User: The target is a bacterial bleomycin resistance protein: MPLSEQRVIPALRITDYERSKAYYLDTLGFAVAWEHQFEANFPVFMSVVREGMQIYLTQHSGDCQAGSLVHFVIHDVDAWHKEFRDRGAKVTEAPNDDLGFRNMTITDPDGNQLRLMEPSSKED

The starting binder is a nanobody: QVQLVESGGGLVQAGGSLRLSCAASGSTFGIGYMGWYRQAPGKQRELVATIFSGGGTYYADSVKGRFTISRDNAKNTVYLQMNSLKPEDTAVYYCRHDVFDYRGPYIYWGQGTQVTVSS

Structure prediction before any mutation:
């Protein structure tokens, strides 16, 4: 595998498939890339993507624990904030400037934190 | 491509034991789940046991306490230890391996190995 194909995909623990799917899709604007369930009534593992940023959401208790933190480097944190507020997201830290970044924090229904950050603008 | 090769099936008397092996060849990376299914003549394929990448296991009620699934990650092999075999365990046993990458899950099946339990 070429080095240019290397990537990291973080996984977040979820406990309720329908609740989390609705939050990430309807509230946070992600789309489902794919889902996997080994059999009916087994834990679901799903991939969600927004603007090329991919994460996993897993019901499998052996994969990870809830309450994790993931950083997203995005363009225009304030525009995302407006969208999130309009859709009822749990914004636990409103946009603020810190250490050369504009940041905000969203919390999901299981207590996972999504920190969205924009590097300081330096030119045009 | 992943290929799965089952082995260890055969004819055994009721009360006996067999150990099935499923060796995966080819590139298998990322989060993977491995399991065993069986299909008796005229019946639907049923899940027997699953082992998840985090080490969790599942067993069908009909085999709990008699069958044990295990995994050797270094050999990329899953095992099914079948003890106290009964005639109703007679079936073709299939290995299943679900492999994930960023594009989605891929599901691989082996060709099957026959287990016949005579009374």
């Amino acid at each position: 595998m070429p080095l240019s194909e290397q990537r990291v995909i973080p996984a977040l623990r979820i406990t309720d498939y329908e609740r989390s799917k609705a939050y990430y899709l309807d509230t946070l604007g992600f789309a489902v890339a794919w889902e996997h369930q080994f059999e009916a009534n087994f834990p679901v593992f799903m991939s969600v993507v927004r603007e090329g940023m991919q994460i996993y959401l897993t019901q499998h208790s052996g994969d990870c624990q809830a309450g994790s933190l993931v950083h997203f480097v995005i363009h225009d944190v304030d525009a995302w904030h407006k969208e999130f507020r309009d859709r009822g997201a749990k914004v636990t830290e409103a946009p603020n400037d810190d250490l050369g970044f504009r940041n905000m924090t969203i919390t999901d229904p299981d207590g996972n934190q999504l920190r969205l950050m924009e590097p300081s603008s330096k030119e045009d | 491509q992943v290929q799965l090769v089952e082995s260890g099936g055969g004819l055994v008397q009721a009360g006996g034991s067999l150990r099935l092996s499923c060796a995966a060849s080819g590139s298998t990376f990322g989060i993977g789940y491995m399991g065993w299914y069986r299909q008796a003549p005229g019946k639907q394929r049923e899940l027997v046991a699953t082992i998840f990448s985090g080490g969790g296991t599942y067993y069908a009620d009909s085999v709990k306490g008699r069958f044990t699934i295990s995994r050797d990650n270094a050999k990329n092999t899953v095992y099914l230890q079948m003890n106290s075999l009964k005639p109703e365990d007679t079936a073709v046993y299939y290995c299943r391996h679900d492999v994930f990458d960023y594009r989605g899950p891929y599901i691989y099946w082996g060709q099957g190995t026959q287990v016949t339990v005579s009374s």

Where do they meet?

Expert: The site spans the target's strand residues Trp34, His36 and Phe45 and loop residues including Phe38, Glu39, Phe42 and His60 to Asp63. Numbering is sequential along each chain, without an antibody scheme. All structures and effects here come from computation, not experiment.

User: What does G35A+Y102N do?

Expert: Predicted binding is reduced. In the binder, Gly35 of CDR1 grazes the target's Phe38, while Tyr102 of CDR3 lies against Arg7 and makes backbone hydrogen bonds to Trp34 and Gln54. The variant has no reliable pose, leaving the cause open.

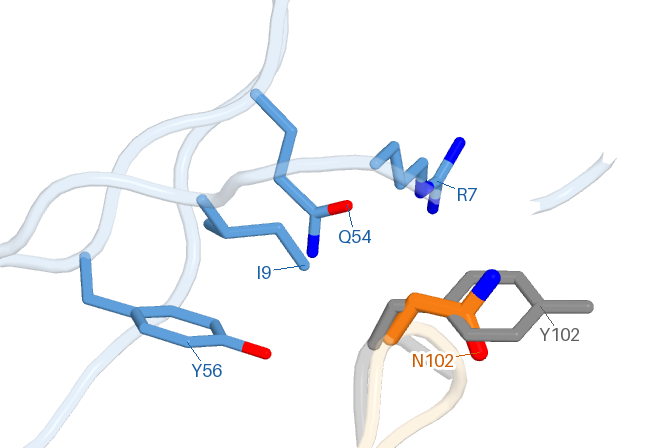
Y102N near the target's Arg7 and Gln54, with the old side chain gray, the new orange and target residues blue. Dashes in these pictures mark polar contacts in a single prediction; the text follows the consensus of the predictions, so the two can differ.

User: And Y33K+D98H?

Expert: Predicted binding is greatly reduced. The binder's Tyr33 rests on the target's Phe38 and His60, and its Asp98 hydrogen-bonds to His36. The variant cannot be placed confidently, but losing a ring or an acid beside this aromatic patch could be costly.

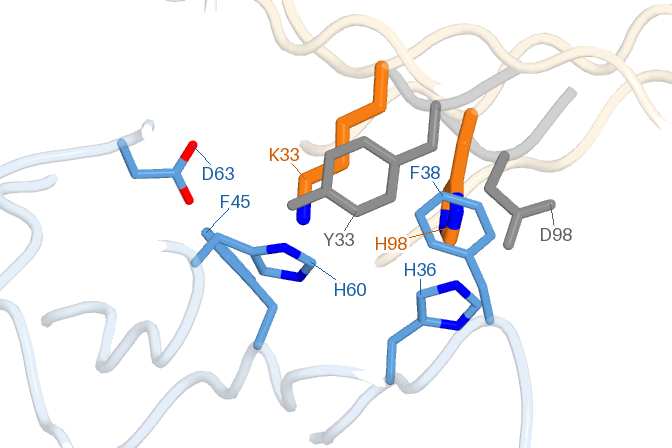
Y33K+D98H with the target's His36, Phe38 and His60.

User: What about G54R?

Expert: It is predicted to strengthen binding. Gly54 in CDR2 only brushes the target's Gly62, whereas arginine reaches Asp63 and forms a salt bridge, the likely source of the gain. This becomes the baseline.

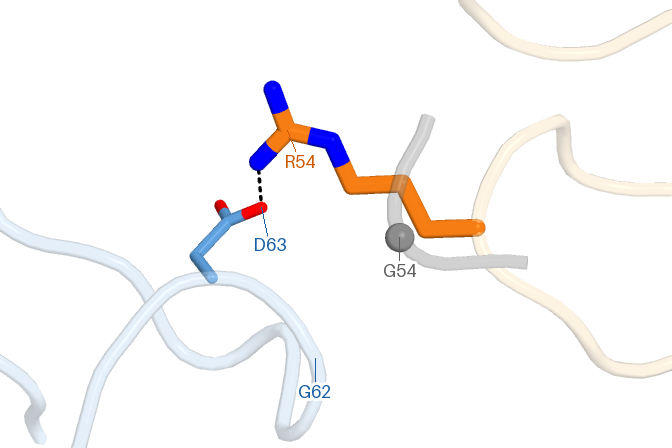
G54R beside the target's Gly62 and Asp63.

User: How does M34W+F100I+R103E fare?

Expert: Predicted binding is improved, and all three substitutions carry forward. The binder's new Trp34 skims the target's Phe38, where methionine had no steady contact. Ile100 sits on the target's Trp34 and His36 as phenylalanine did, and position 103 stays peripheral. Contacts shift elsewhere, with the binder's Phe52 regaining the target's Phe42, but no single substitution can be credited.

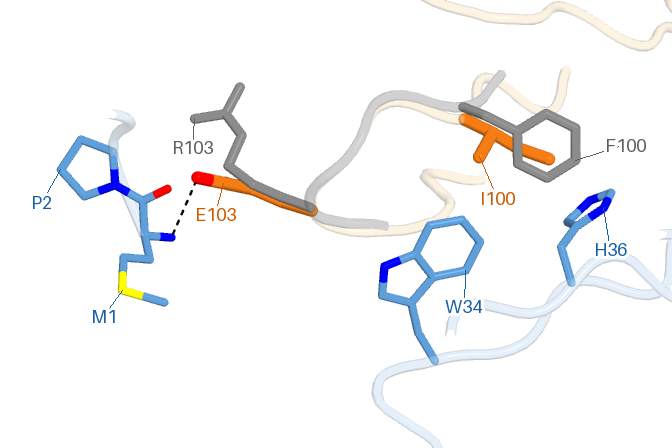
F100I+R103E with the target's Trp34 and His36.

User: What happens with F52Y+I100P+E103R?

Expert: Predicted binding is sharply reduced, and no dependable pose emerges. The binder's Phe52 had covered the target's Phe42, Pro43 and His60. An added hydroxyl may fit poorly there, or proline at 100 may distort CDR3.

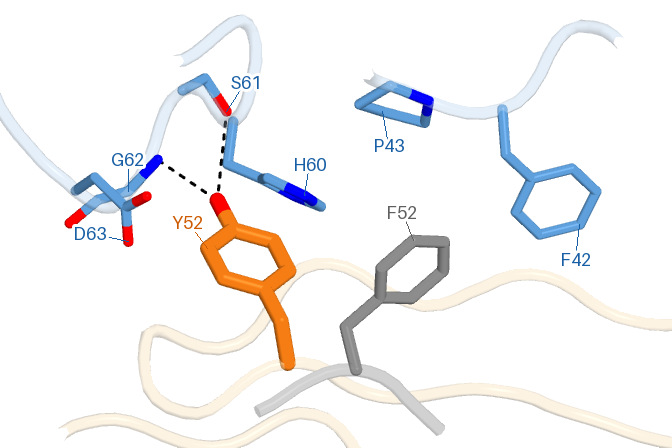
F52Y near the target's Phe42, Pro43 and His60.

User: And Y58W+E103W?

Expert: Predicted binding is essentially unchanged, so the baseline stays. The binder's Trp58 leans on the target's Phe42 as tyrosine did, and position 103 still only grazes the target's Trp34. The larger rings appear to add little.

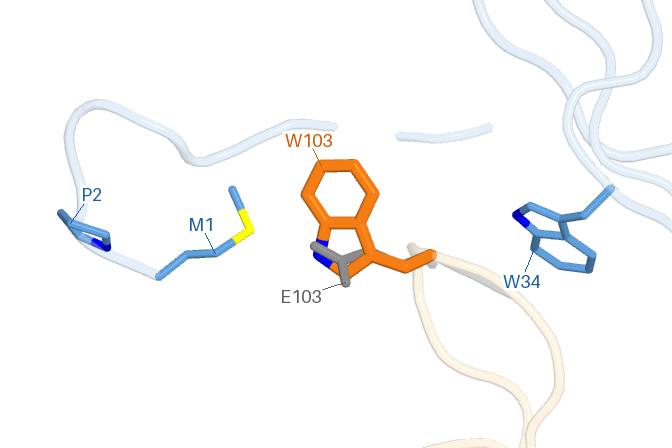
E103W near the target's Met1, Pro2 and Trp34.

User: What does R96L+D98F+G104I do?

Expert: It is predicted to weaken binding greatly. In the baseline's CDR3, Arg96 forms a salt bridge with the target's Glu39 and a hydrogen bond to the Phe38 backbone, Asp98 bonds to His36, and Gly104 is marginal. The variant's pose is uncertain, but hydrocarbon side chains cannot supply those polar bonds.

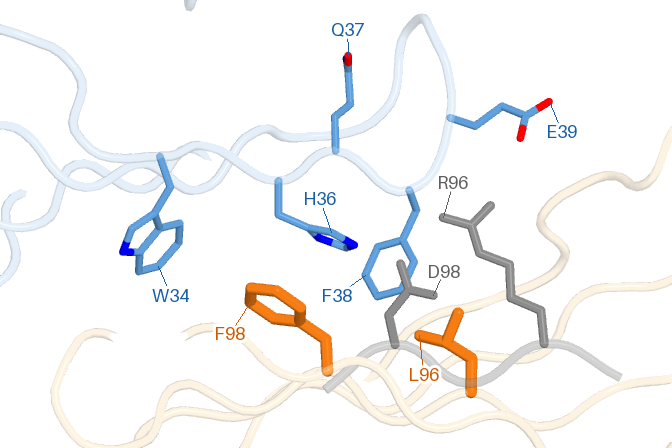
R96L+D98F with the target's His36, Phe38 and Glu39.

User: What about D101S?

Expert: Predicted binding is about the same, and the baseline stands. Either side chain only brushes the target's Trp34, with serine also grazing Tyr56, so this CDR3 charge seems dispensable.

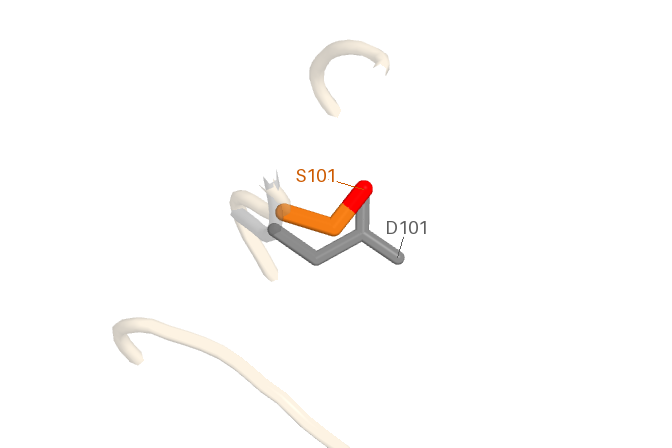
D101S, with no target residue near enough to draw.

User: And D98N?

Expert: Predicted binding is greatly reduced. Asparagine keeps the hydrogen bond to the target's His36 and the contact with Phe38, but no longer packs against His36. The binder's Tyr102 also loses its backbone bond to the target's Trp34. Since the two side chains are similar in size, the carboxylate itself probably matters.

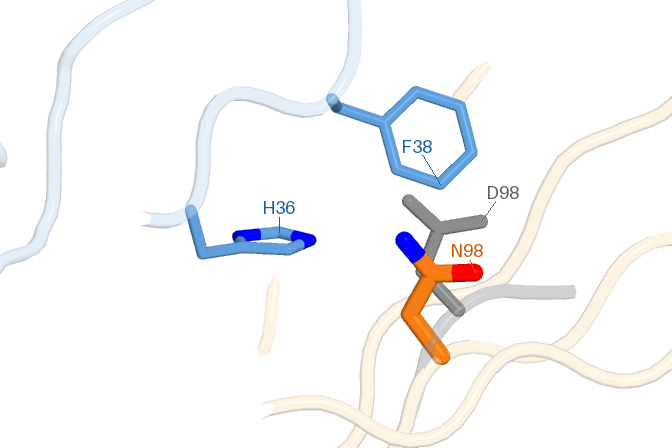
D98N beside the target's His36 and Phe38.

User: How does Y33F+Y102L fare?

Expert: The pair is predicted to strengthen binding and enters the baseline. The binder's Phe33 keeps tyrosine's contacts with the target's His36, Phe38 and His60, suggesting the ring suffices. Leu102 trades the target's Arg7 and the Trp34 backbone bond for nonpolar contact with Met1. These contacts do not clearly explain the gain.

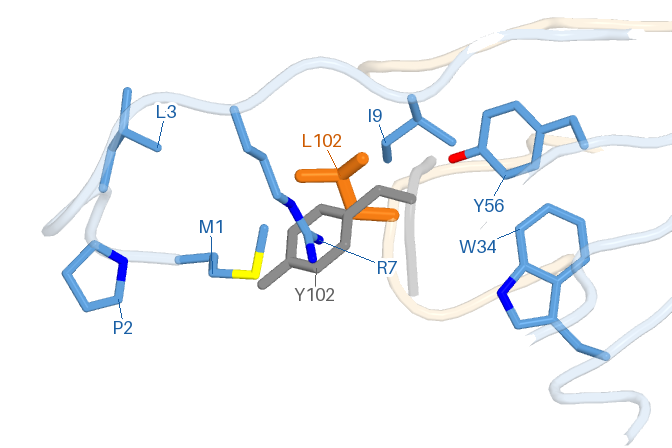
Y102L among the target's Met1, Leu3, Arg7 and Trp34.

User: What happens with I31W+R54Q?

Expert: Predicted binding is roughly unchanged, so neither is kept. In CDR1, Ile31 hardly reaches the target's Phe45, while tryptophan nestles against Trp34, Phe45 and Tyr56. The binder's Gln54 loses the salt bridge to Asp63. A gain and a loss may be cancelling.

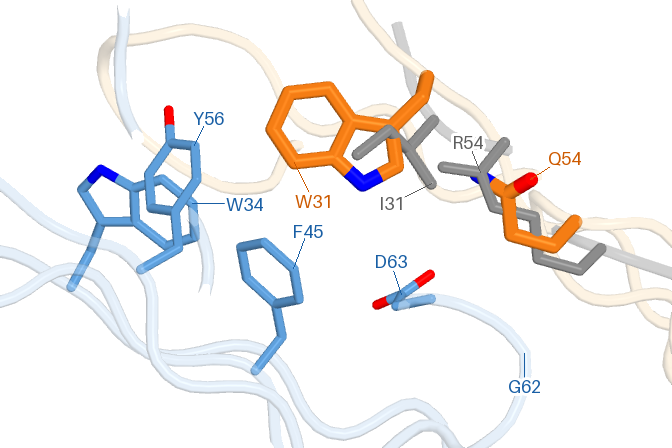
I31W+R54Q with the target's Trp34, Phe45, Tyr56 and Asp63.

User: And W34L+T50L+F52Y+P105I?

Expert: Predicted binding is much reduced. The binder's Leu34 loses a faint touch on the target's Phe38, Leu50 keeps threonine's partners, and Ile105 adds the target's Glu35 to proline's. Tyr52 retains His60 but leaves Phe42 and Pro43. Both trials containing F52Y fare badly, making it a suspect, though neither isolates it.

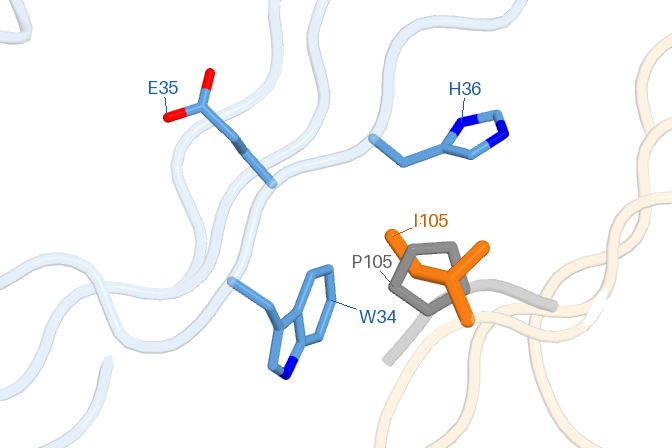
P105I against the target's Trp34, Glu35 and His36.

User: What about F52K+R96F?

Expert: It is predicted to weaken binding severely, with no trustworthy pose. Lysine puts a charge where the binder's Phe52 met the target's Phe42 and Pro43, and phenylalanine cannot reproduce Arg96's salt bridge to Glu39. Either could be responsible.

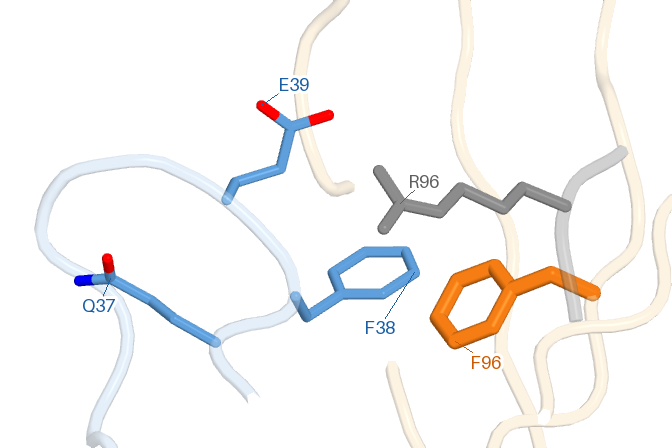
R96F near the target's Phe38 and Glu39.

User: What does G30S+F52I+G55S+I107E do?

Expert: Predicted binding is improved, and all four carry forward. In CDR2, Ile52 gives up the target's Pro43 and His60 to sit against Phe38 and Phe42, while Ser55 gains a hydrogen bond to His60. The binder's Arg54 adds contacts with Phe45 and His60 and a backbone bond to Gly62. Positions 30 and 107 make no steady contact, so a better-seated CDR2 is the likeliest explanation.

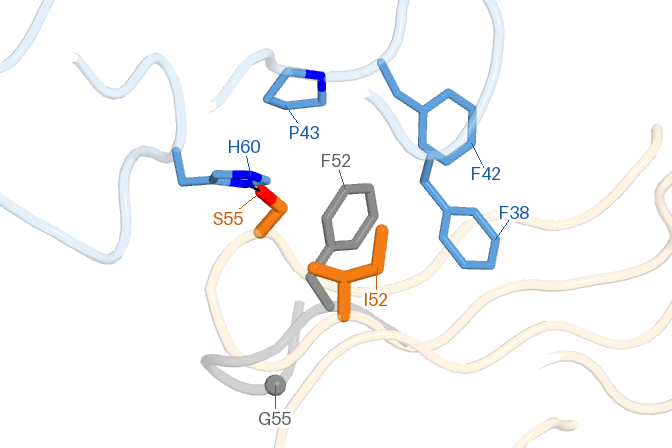
F52I+G55S with the target's Phe38, Phe42 and His60.

User: And R54I+D98H+I100V?

Expert: Predicted binding is greatly reduced, and the variant's placement is unreliable. Isoleucine cannot make Arg54's salt bridge to the target's Asp63, histidine removes the acid facing His36, and valine shortens the side chain on the target's Trp34. Given D98N, losing the binder's Asp98 might be enough.

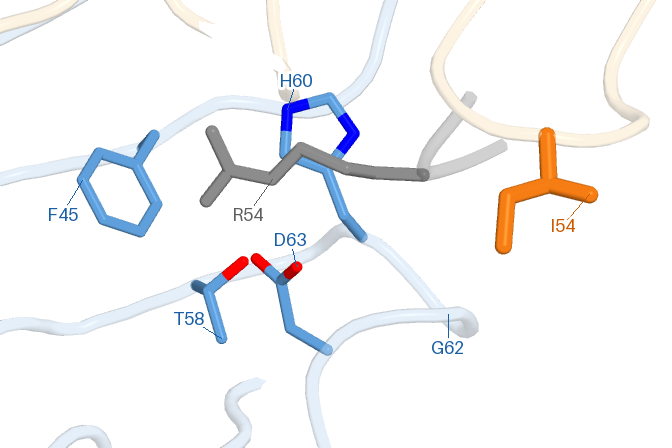
R54I, laid onto the baseline's pose, near the target's Phe45, His60 and Asp63.

User: Which design is best overall?

Expert: It is the baseline carrying G30S+Y33F+M34W+F52I+G54R+G55S+F100I+Y102L+R103E+I107E, whose predicted binding is greatly improved over the start, with a confidently modelled interface: QVQLVESGGGLVQAGGSLRLSCAASGSTFSIGFWGWYRQAPGKQRELVATIISRSGTYYADSVKGRFTISRDNAKNTVYLQMNSLKPEDTAVYYCRHDVIDLEGPYEYWGQGTQVTVSS

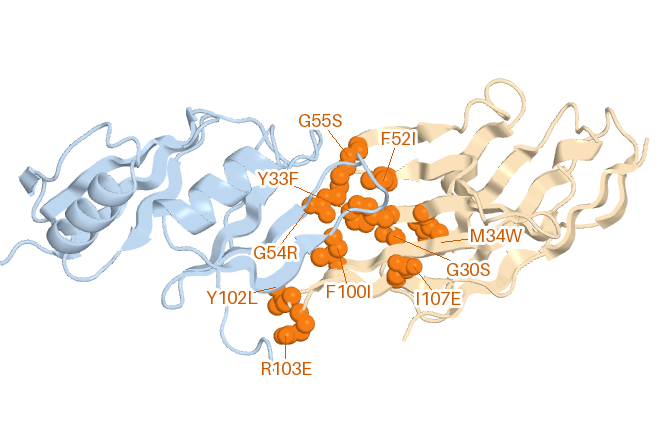
The final complex, with the target pale blue, the binder pale orange and side chains differing from the start as orange spheres.

User: What does this target want from a binder?

Expert: The predictions favor nonpolar cover for its aromatic residues. The binder's Phe33, Thr50 and Ile52 meet the target's Phe38, its Leu47 and Tyr58 flank Phe42, and its Ile100 and Pro105 cover the target's Trp34 and His36. Leu102 lies against the target's Leu3, with a backbone bond to Trp34 in this model.

They also favor matched polar partners: the binder's Asp98 for His36, Arg96 and Tyr37 for Glu39, Arg54 for Asp63, and Ser55 for His60. Positions 101 and 103 appear tolerant.

Above all, they argue against replacing Asp98, even with asparagine. Hydrophobic residues at 96, lysine at 33, tyrosine or lysine at 52, and proline at 100 also look unfavorable, though each appears only alongside other substitutions.